Antibody side chains against a plasmid stabilization system protein

This site on a plasmid stabilization system protein from Methanomicrobiaceae poses a mixed chemical problem. Nonpolar side chains from strands and helices lie among arginines, so a binder has to cover greasy surface while accommodating charged groups that are costly to take out of water.

Target sequence: MSYRVFFSATARREITRIPRDDALRIGEALVSLAGETDPKRQVKRVQGGQNPPFYSLRVGEYRAILTIVDDVMVIHVIEVGHRRTVYRKY

Starting antibody Fv: VH: QVQLVQSGAEVKKPGSSVKVSCKASGDTSNTYAISWVRQAPGQGLEWMGGIILVIGETNYAPKFQDTVTITADKSTNTVYMEMRSLRSEDTAVYYCASIRQSNVFIYFLDPWGQGTLVTVSS VL: QSALTQPASVSGSPGQSITISCTGTSSDIGDFRSFSWYQQHPGKAPKLMIFDDSKRPSGVSNRFSGSKSGNTASLTISGLQVEDEADYYCSSYLIFLSIFVFGGGTKLTVL

Predicted complex (target, then binder):
């Protein structure tokens, strides 16, 4: 059984602005993450005290900010973007 | 297995609203998301929108964003679809369906509710 | 958004095989696309027949098979039976937009 991946409204808008090949690589990284027994071990926890905690998945020059809801096995992608844009916020 | 049971048929006047319910029963442990699909008489299936129950996130097809609101009551395992400003072309059967996933990128609709006929006429 | 194109109708005789095609018309659909197929008898809710291009749910006859090549999905019904007369819809989920799209449907007539 793998985690289910859902995109926020913000992440859906952002992914359409990313070059197609990079968006596909982000998708492949999310597939790999969703298949892990413990996805939290594959991502970096983001500083800032969010509740639930935010995590960062690195994909080349891009970052996906996400939450992981283990009790229902959901990965919720909050935003995606180039590392320069994402780092300004986190 | 999960079963989706919808509310009964409705007859409405143009300009009014309708709220259709979809109750999940049976083994609901895997009912994470619900879609709404409509079918006008003699026409095909048209996806309207959906809700991810565990996080409350909704998404709508662009055609329906301004007139449709999908909500959920987790305590009763019931999802609601409300359509406002009804027109005669909104006459259709409205289905709820469970969104299932076999992996990250493989989504499909199973099972479906029995459908709710909404007739909009003057 | 992408459109899915199906023939309006197909027909076949009992015992024969028929194939219904479903073609995506937009490059926005990307490589993560998978297809599902739904059967609908008059007055009934749709029933899932194929998911993930070629997989059958439990309880669906192995006379129903699915395949995909590029942006075209195919549903094949072998050993055609009168009860197979129905409307058939292909569908795909656009992962990055988080939406479902449906084809226009194909009416299968069994002669």
């Amino acid at each position: 059984m793998s985690y289910r991946v859902f995109f926020s409204a913000t992440a859906r808008r952002e992914i359409t602005r990313i070059p197609r090949d990079d968006a596909l690589r982000i998708g492949e990284a999310l597939v790999s993450l969703a298949g892990e027994t413990d996805p939290k071990r594959q991502v970096k926890r983001v500083q800032g005290g969010q509740n639930p905690p935010f995590y960062s998945l690195r994909v080349g020059e891009y970052r996906a900010i996400l939450t992981i809801v283990d009790d229902v096995m959901v990965i919720h992608v909050i935003e995606v973007g180039h590392r320069r844009t994402v780092y300004r916020k986190y | 297995q999960v079963q989706l049971v919808q509310s009964g048929a409705e007859v409405k006047k143009p300009g009014s609203s309708v709220k259709v319910s979809c109750k999940a029963s049976g083994d609901t442990s895997n009912t994470y998301a619900i879609s709404w699909v409509r079918q006008a008489p003699g026409q095909g299936l048209e996806w309207m929108g959906g809700i991810i129950l565990v996080i409350g996130e909704t998404n709508y097809a662009p055609k329906f964003q301004d007139t449709v609101t999908i909500t959920a009551d987790k305590s009763t395992n019931t999802v609601y679809m409300e359509m406002r400003s009804l027109r005669s072309e909104d006459t259709a059967v409205y289905y709820c369906a469970s969104i299932r996933q076999s992996n990250v990128f493989i989504y499909f609709l199973d099972p479906w509710g029995q459908g709710t006929l909404v007739t909009v006429s003057s | 958004q992408s459109a899915l194109t199906q023939p309006a109708s197909v027909s076949g005789s009992p015992g024969q095989s028929i194939t219904i095609s479903c073609t995506g018309t937009s490059s926005d659909i990307g490589d993560f696309r998978s297809f599902s197929w739904y059967q609908q008898h008059p007055g009934k809710a749709p029933k899932l027949m194929i998911f993930d291009d070629s997989k059958r749910p439990s309880g669906v006859s192995n006379r129903f098979s699915g395949s995909k090549s590029g942006n075209t999905a195919s549903l094949t019904i072998s050993g055609l039976q009168v009860e197979d007369e129905a409307d058939y819809y292909c569908s795909s989920y656009l992962i990055f937009l988080s939406i479902f799209v449906f084809g226009g449907g194909t009416k299968l007539t069994v002669l």

The structures and binding changes described here are all computed predictions, with no measurement behind them. Antibody residues carry HC or LC for the heavy or light chain and are numbered sequentially along each; residues without a prefix belong to the target.

The first variant changes HC isoleucine 55 to leucine in CDR-H2 and LC isoleucine 95 to tryptophan in CDR-L3, and it is a far better predicted binder. HC Leu55 keeps the contact with target His76 and adds Phe6 and Val74. Where LC Ile95 only grazes Phe7, the broad indole lies against Val5, Phe7, Gly27, Leu30 and Val31, spanning strand and helix. Both replacements plausibly bury more nonpolar surface, and both enter the parent sequence, the best design so far, on which each new variant is built and judged.

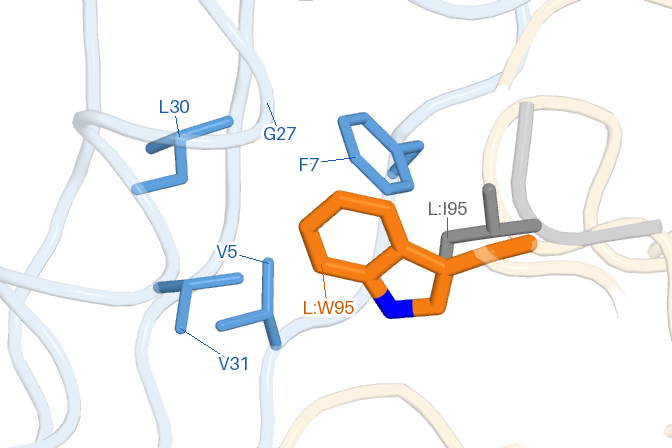
LC isoleucine 95 to tryptophan, with the old side chain gray, the new one orange, and target Val5, Phe7, Gly27, Leu30 and Val31 blue. In every panel, a dashed line is a polar contact in that particular model; the text counts only contacts that most of the models share.

Changing LC isoleucine 29 to leucine and LC phenylalanine 32 to tyrosine, both in CDR-L1, gives a poorer predicted binder. LC Leu29 settles against Ile15 and Thr16, where the isoleucine has only glancing contacts. However, LC Tyr32 loses the phenylalanine's hold on Gly27 and Glu28 and finds no stable substitute. The added hydroxyl may be awkward to bury against this helix.

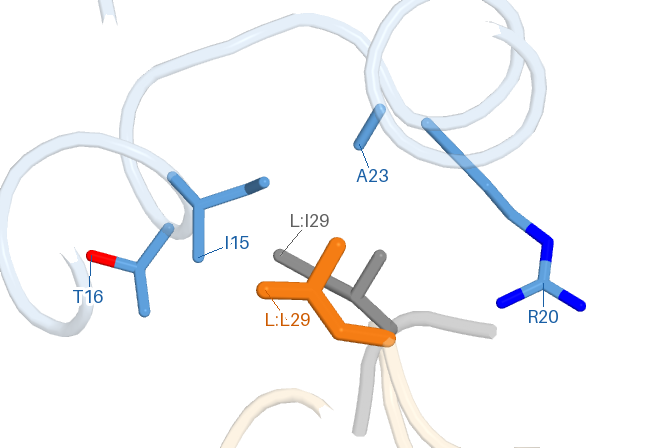
LC isoleucine 29 to leucine, beside target Ile15, Thr16, Arg20 and Ala23.

With HC valine 54 to isoleucine in CDR-H2 and LC serine 98 to aspartate in CDR-L3, the antibody is a much poorer predicted binder. HC residue 54 touches Val72 either way, and LC Asp98 gains a salt bridge to Arg12. Yet the antibody shifts on the target, HC Asn59 lets go of Arg12, and HC Tyr32 loses its hydrogen bond to Arg4. The new charge pair seems not to repay the disruption.

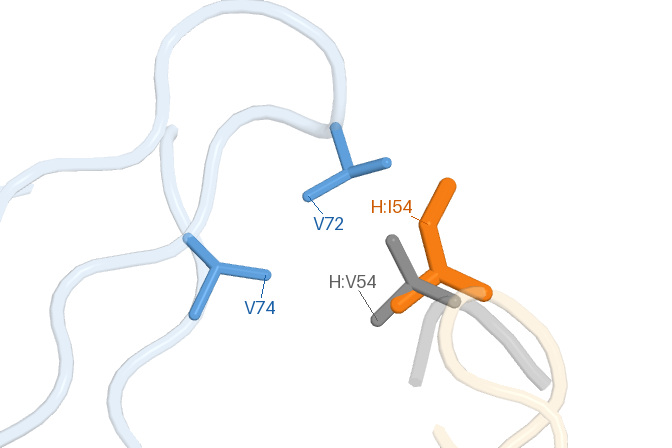
HC valine 54 to isoleucine near target Val72 and Val74, with the old binder laid onto the new pose.

Replacing LC tryptophan 95 with tyrosine and LC serine 98 with lysine makes a far poorer predicted binder. No reliable bound arrangement emerges, so the new contacts cannot be read. A smaller ring in the nonpolar patch and a positive charge near Arg12 are both plausible liabilities.

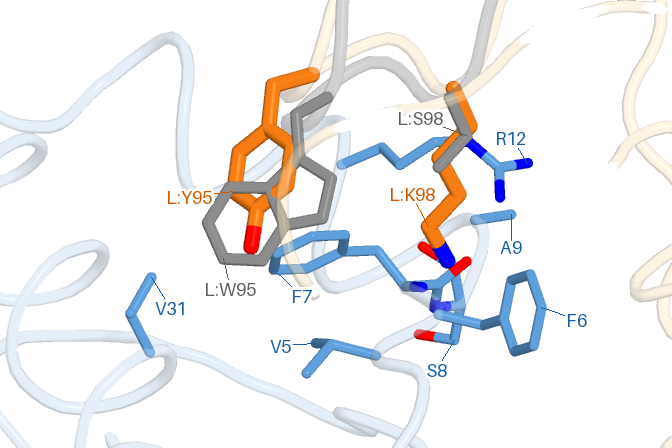
LC tryptophan 95 to tyrosine and LC serine 98 to lysine, laid onto the earlier pose near target Val5, Phe7, Arg12 and Val31.

The variant carrying HC glutamine 101 to serine in CDR-H3 and LC tryptophan 95 to phenylalanine is a comparable predicted binder. HC Ser101 preserves the packing and hydrogen bonding with Arg4 and adds a bond from its own backbone. LC Phe95 retains Val5 and Phe7 but no longer reaches the helix, while HC Tyr32 loses its bond to Arg4. Gains and losses may cancel, and the parent sequence stays as it is.

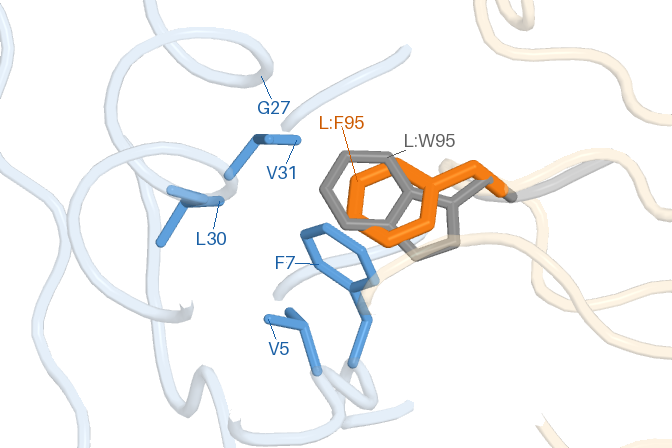
LC tryptophan 95 to phenylalanine, with target Val5, Phe7, Gly27, Leu30 and Val31.

In CDR-H3, HC valine 104 to alanine and HC tyrosine 107 to phenylalanine together yield a better predicted binder. HC Phe107 stays on Phe6 but lacks the tyrosine's hydrogen bond to the Val5 backbone. That backbone now bonds to the backbone of HC Ala104 and to LC Trp95. The alanine keeps Val31 while giving up packing on Val5 and Ala34, and LC Trp95 leaves Leu30. Trimming these side chains may let the loops meet the strand edge more closely. Both replacements are carried forward.

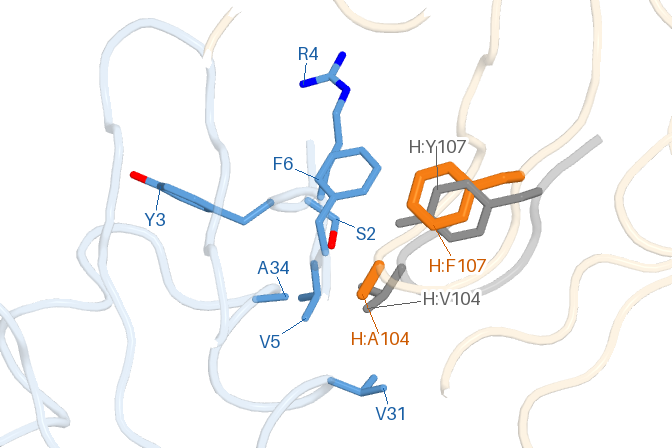
HC valine 104 to alanine and HC tyrosine 107 to phenylalanine, near target Val5, Phe6, Val31 and Ala34.

Next come HC asparagine 59 to tryptophan in CDR-H2 and LC aspartate 28 to phenylalanine in CDR-L1, and the result is a poorer predicted binder. HC Trp59 rests against Arg12 without the asparagine's hydrogen bond, and LC residue 28 loses its backbone bond to Arg20. HC Phe105 gains nonpolar contacts, but LC Phe32 comes off the helix. Aromatic bulk appears a weak exchange for polar bonds to these arginines.

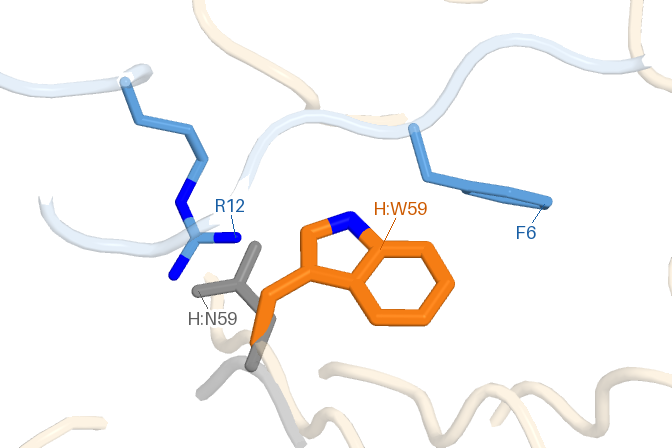
HC asparagine 59 to tryptophan, beside target Phe6 and Arg12.

On its own, LC serine 98 to alanine produces a far poorer predicted binder. The serine merely brushes Phe7 and Arg12, and the alanine still brushes Arg12, so direct contacts do not explain the size of the drop. Elsewhere, the hydrogen bonds from HC Gln101 to Arg4 and from LC Trp95 to Val5 disappear, as does the contact of HC Ala104 with Val31. The hydroxyl may help hold CDR-L3 in a shape that its neighbours depend on.

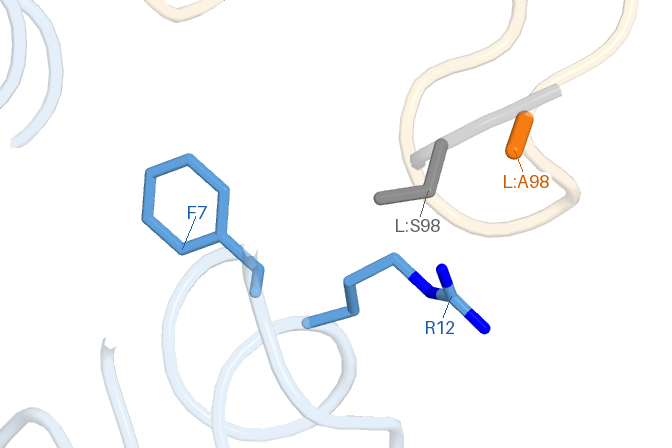
LC serine 98 to alanine, beside target Phe7 and Arg12.

Pairing LC isoleucine 29 to valine with LC tryptophan 95 to phenylalanine leaves a poorer predicted binder. The shorter LC Val29 loses Leu24 and only skims Arg20 and Ala23. LC Phe95 falls short of Gly27 and Val31 and has no ring NH to offer the Val5 backbone. Both replacements withdraw contact from the helix, so either could contribute.

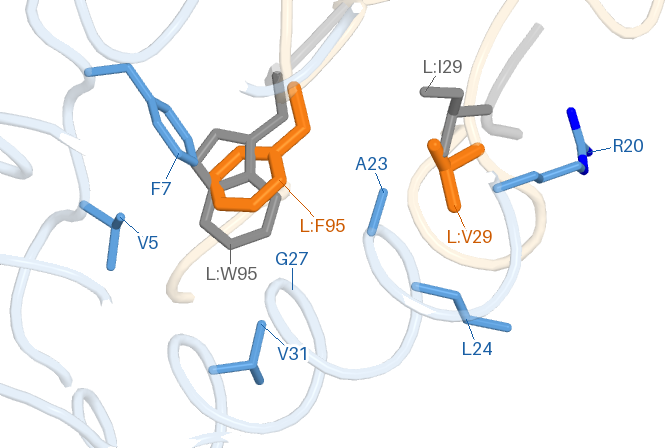
LC tryptophan 95 to phenylalanine and LC isoleucine 29 to valine, with target Val5, Phe7, Arg20, Leu24 and Val31.

When HC leucine 55 to asparagine accompanies LC phenylalanine 32 to tyrosine, the variant is a much poorer predicted binder. The leucine's packing on Phe6, Val74 and His76 dwindles to a faint touch on Phe6, as might be expected of an amide on a largely nonpolar surface. LC Tyr32 keeps Leu24 but trades Gly27, Glu28 and Val31 for Ile15 and Ala23. The whole antibody moves, and hydrogen bonds to Arg4 and Arg12 break.

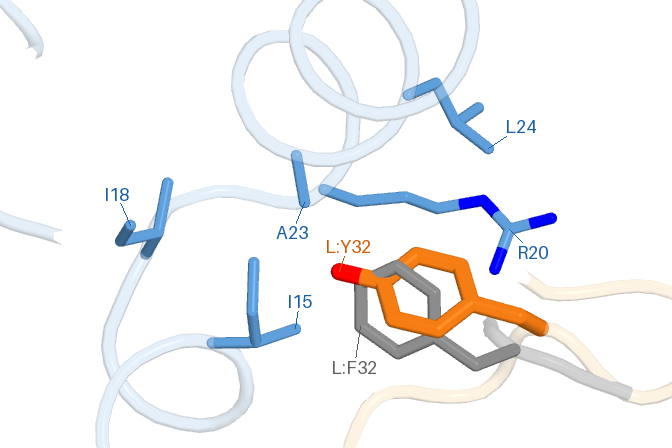
LC phenylalanine 32 to tyrosine near target Ile15, Ala23 and Leu24, with the old binder laid onto the new pose.

HC tyrosine 32 to asparagine in CDR-H1, combined with HC asparagine 59 to aspartate, gives a far poorer predicted binder. HC Asn32 still meets Phe6 but loses both the packing and the hydrogen bond with Arg4, which also loses its bond to HC Gln101. HC Asp59 forms a salt bridge with Arg12. Loosening the grip on Arg4 may outweigh that gain, especially since a carboxylate is costly to desolvate.

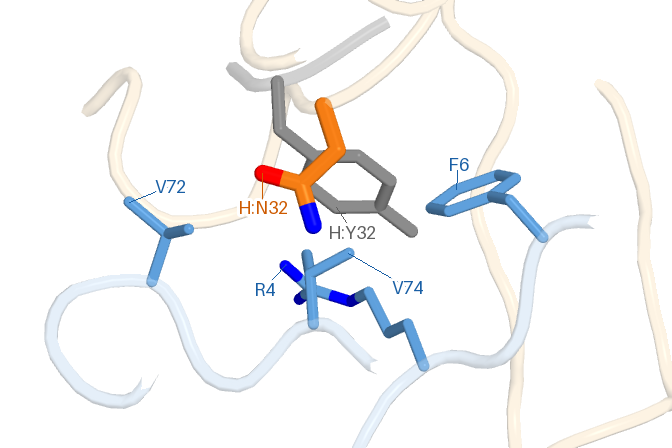
HC tyrosine 32 to asparagine, with target Arg4, Phe6, Val72 and Val74.

The single replacement of HC isoleucine 52 with phenylalanine, in CDR-H2, makes the antibody a much poorer predicted binder. Either side chain contacts Phe6, but with the ring present HC Tyr32 loses Phe6 and its bond to Arg4, and HC Leu55 loses Val74. The larger group probably crowds its neighbours while reaching nothing new.

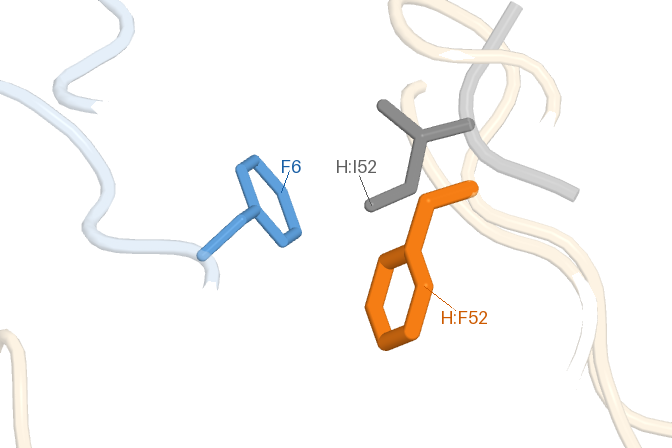
HC isoleucine 52 to phenylalanine, beside target Phe6.

Taking HC leucine 55 to valine and LC tryptophan 95 to phenylalanine results in a poorer predicted binder. HC Val55 reaches only His76, like the starting isoleucine, which suggests that leucine's more distant branch point suits this surface. LC Phe95 again gives up the helix and the Val5 hydrogen bond, and HC Tyr32 no longer bonds to Arg4.

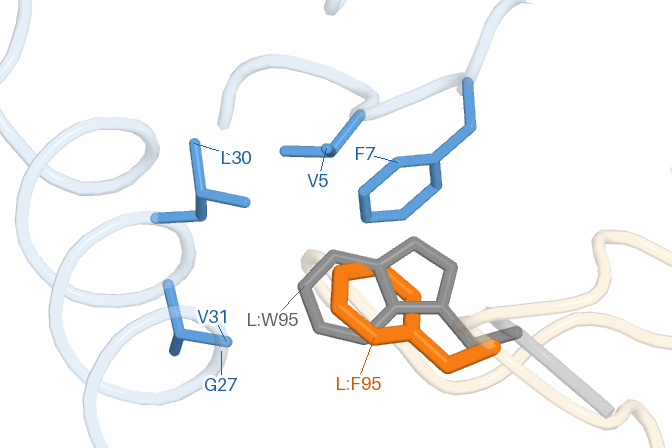
LC tryptophan 95 to phenylalanine, among target Val5, Phe7, Gly27, Leu30 and Val31.

A variant with HC asparagine 103 to serine in CDR-H3 and LC isoleucine 29 to phenylalanine is a better predicted binder. HC residue 103 has only a marginal contact with Ser2 before and after, while LC residue 29 moves from Leu24 to Thr16. The ring may fill that edge of the site well, but leucine also reaches Thr16 in an earlier, poorer variant, so the contact alone is no explanation. Neither replacement is isolated, and both join the parent sequence.

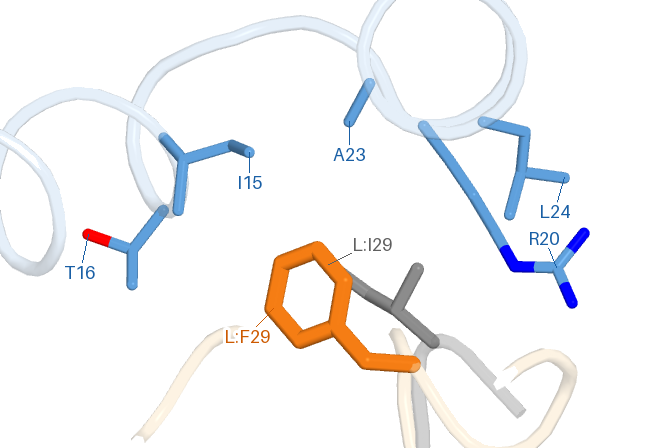
LC isoleucine 29 to phenylalanine, with target Ile15, Thr16, Arg20, Ala23 and Leu24.

Changing HC valine 54 to tryptophan and LC tryptophan 95 to valine yields a far poorer predicted binder. For all its size, HC Trp54 contacts just Val72, as the valine does. LC Val95 makes no lasting contact, abandoning Val5, Phe7, Gly27 and Val31. HC Glu57 also loses its salt bridge to Arg12, and HC Leu55 leaves Val74. Removing the LC indole is a likely cause, though the added HC bulk may share the blame.

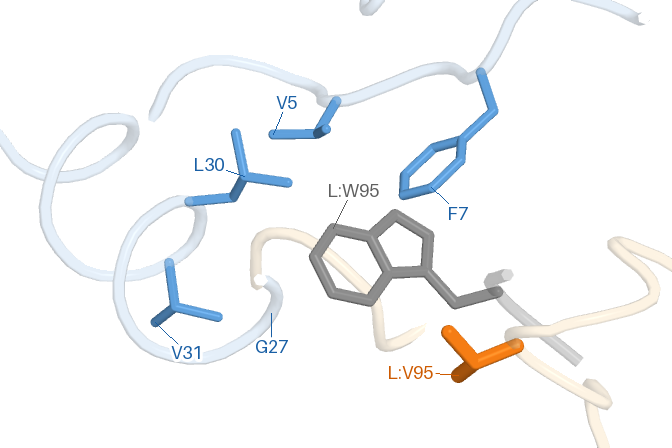
LC tryptophan 95 to valine, with target Val5, Phe7, Gly27, Leu30 and Val31.

Made alone, HC glutamine 101 to serine gives a better predicted binder and is kept. The serine still lies against Arg4 but lacks the glutamine's hydrogen bonds to Arg4 and the Tyr3 backbone, and HC Leu55 loses Val74. These contacts do not account for the improvement; perhaps a short side chain costs less to immobilize. The result fits the idea that this replacement offsets LC Phe95 in their earlier pairing, although the parent sequence differs.

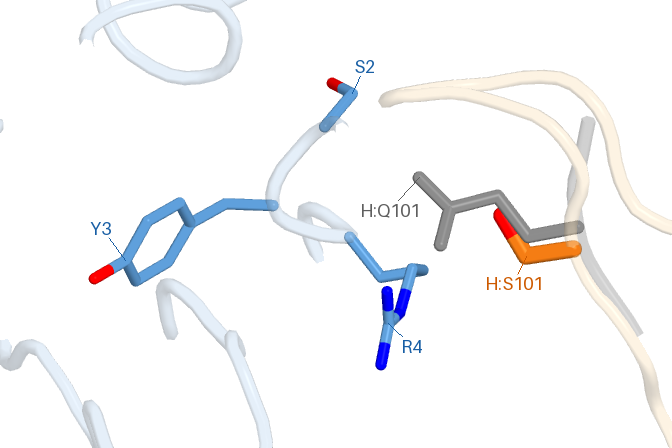
HC glutamine 101 to serine, beside target Ser2, Tyr3 and Arg4.

This variant is the best overall and a far better predicted binder than the starting antibody, with a confidently modelled interface. It carries HC Leu55, HC Ser101, HC Ser103, HC Ala104, HC Phe107, LC Phe29 and LC Trp95.

Final sequence: VH: QVQLVQSGAEVKKPGSSVKVSCKASGDTSNTYAISWVRQAPGQGLEWMGGIILVLGETNYAPKFQDTVTITADKSTNTVYMEMRSLRSEDTAVYYCASIRSSSAFIFFLDPWGQGTLVTVSS VL: QSALTQPASVSGSPGQSITISCTGTSSDFGDFRSFSWYQQHPGKAPKLMIFDDSKRPSGVSNRFSGSKSGNTASLTISGLQVEDEADYYCSSYLWFLSIFVFGGGTKLTVL

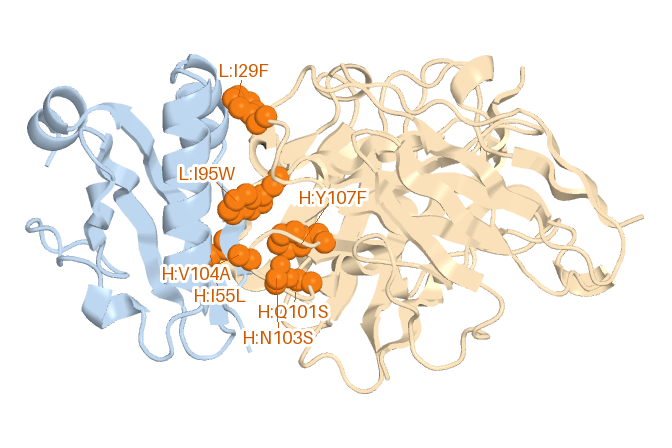
The final complex, with the target pale blue, the binder pale orange, and side chains that differ from the start as orange spheres.

The predictions favor a binder that covers the nonpolar surface between strand and helix while hydrogen bonding to the Val5 backbone. LC Trp95 does both, which none of the smaller residues tried there is seen to do, and the small HC Ala104 pairs with the same backbone. LC Phe32, LC Phe96 and HC Phe105 cover the helix, with LC Phe29 beside Ile15 and Thr16. Around Phe6, Val72 and His76, the preference is for moderate aliphatic side chains, HC Ile52, HC Val54 and HC Leu55, alongside the ring of HC Phe107.

At the polar margins, the predictions favor HC Tyr32 and a short HC Ser101 against Arg4, HC Glu57 and HC Asn59 against Arg12, and LC Ser98 despite its scant contact. The clearest things to avoid are phenylalanine at HC 52 and alanine at LC 98, each tested alone. Paired replacements also argue against shrinking LC Trp95, adding a hydroxyl to LC Phe32, making HC Leu55 shorter or polar, and pursuing new salt bridges to Arg12 at the expense of existing hydrogen bonds.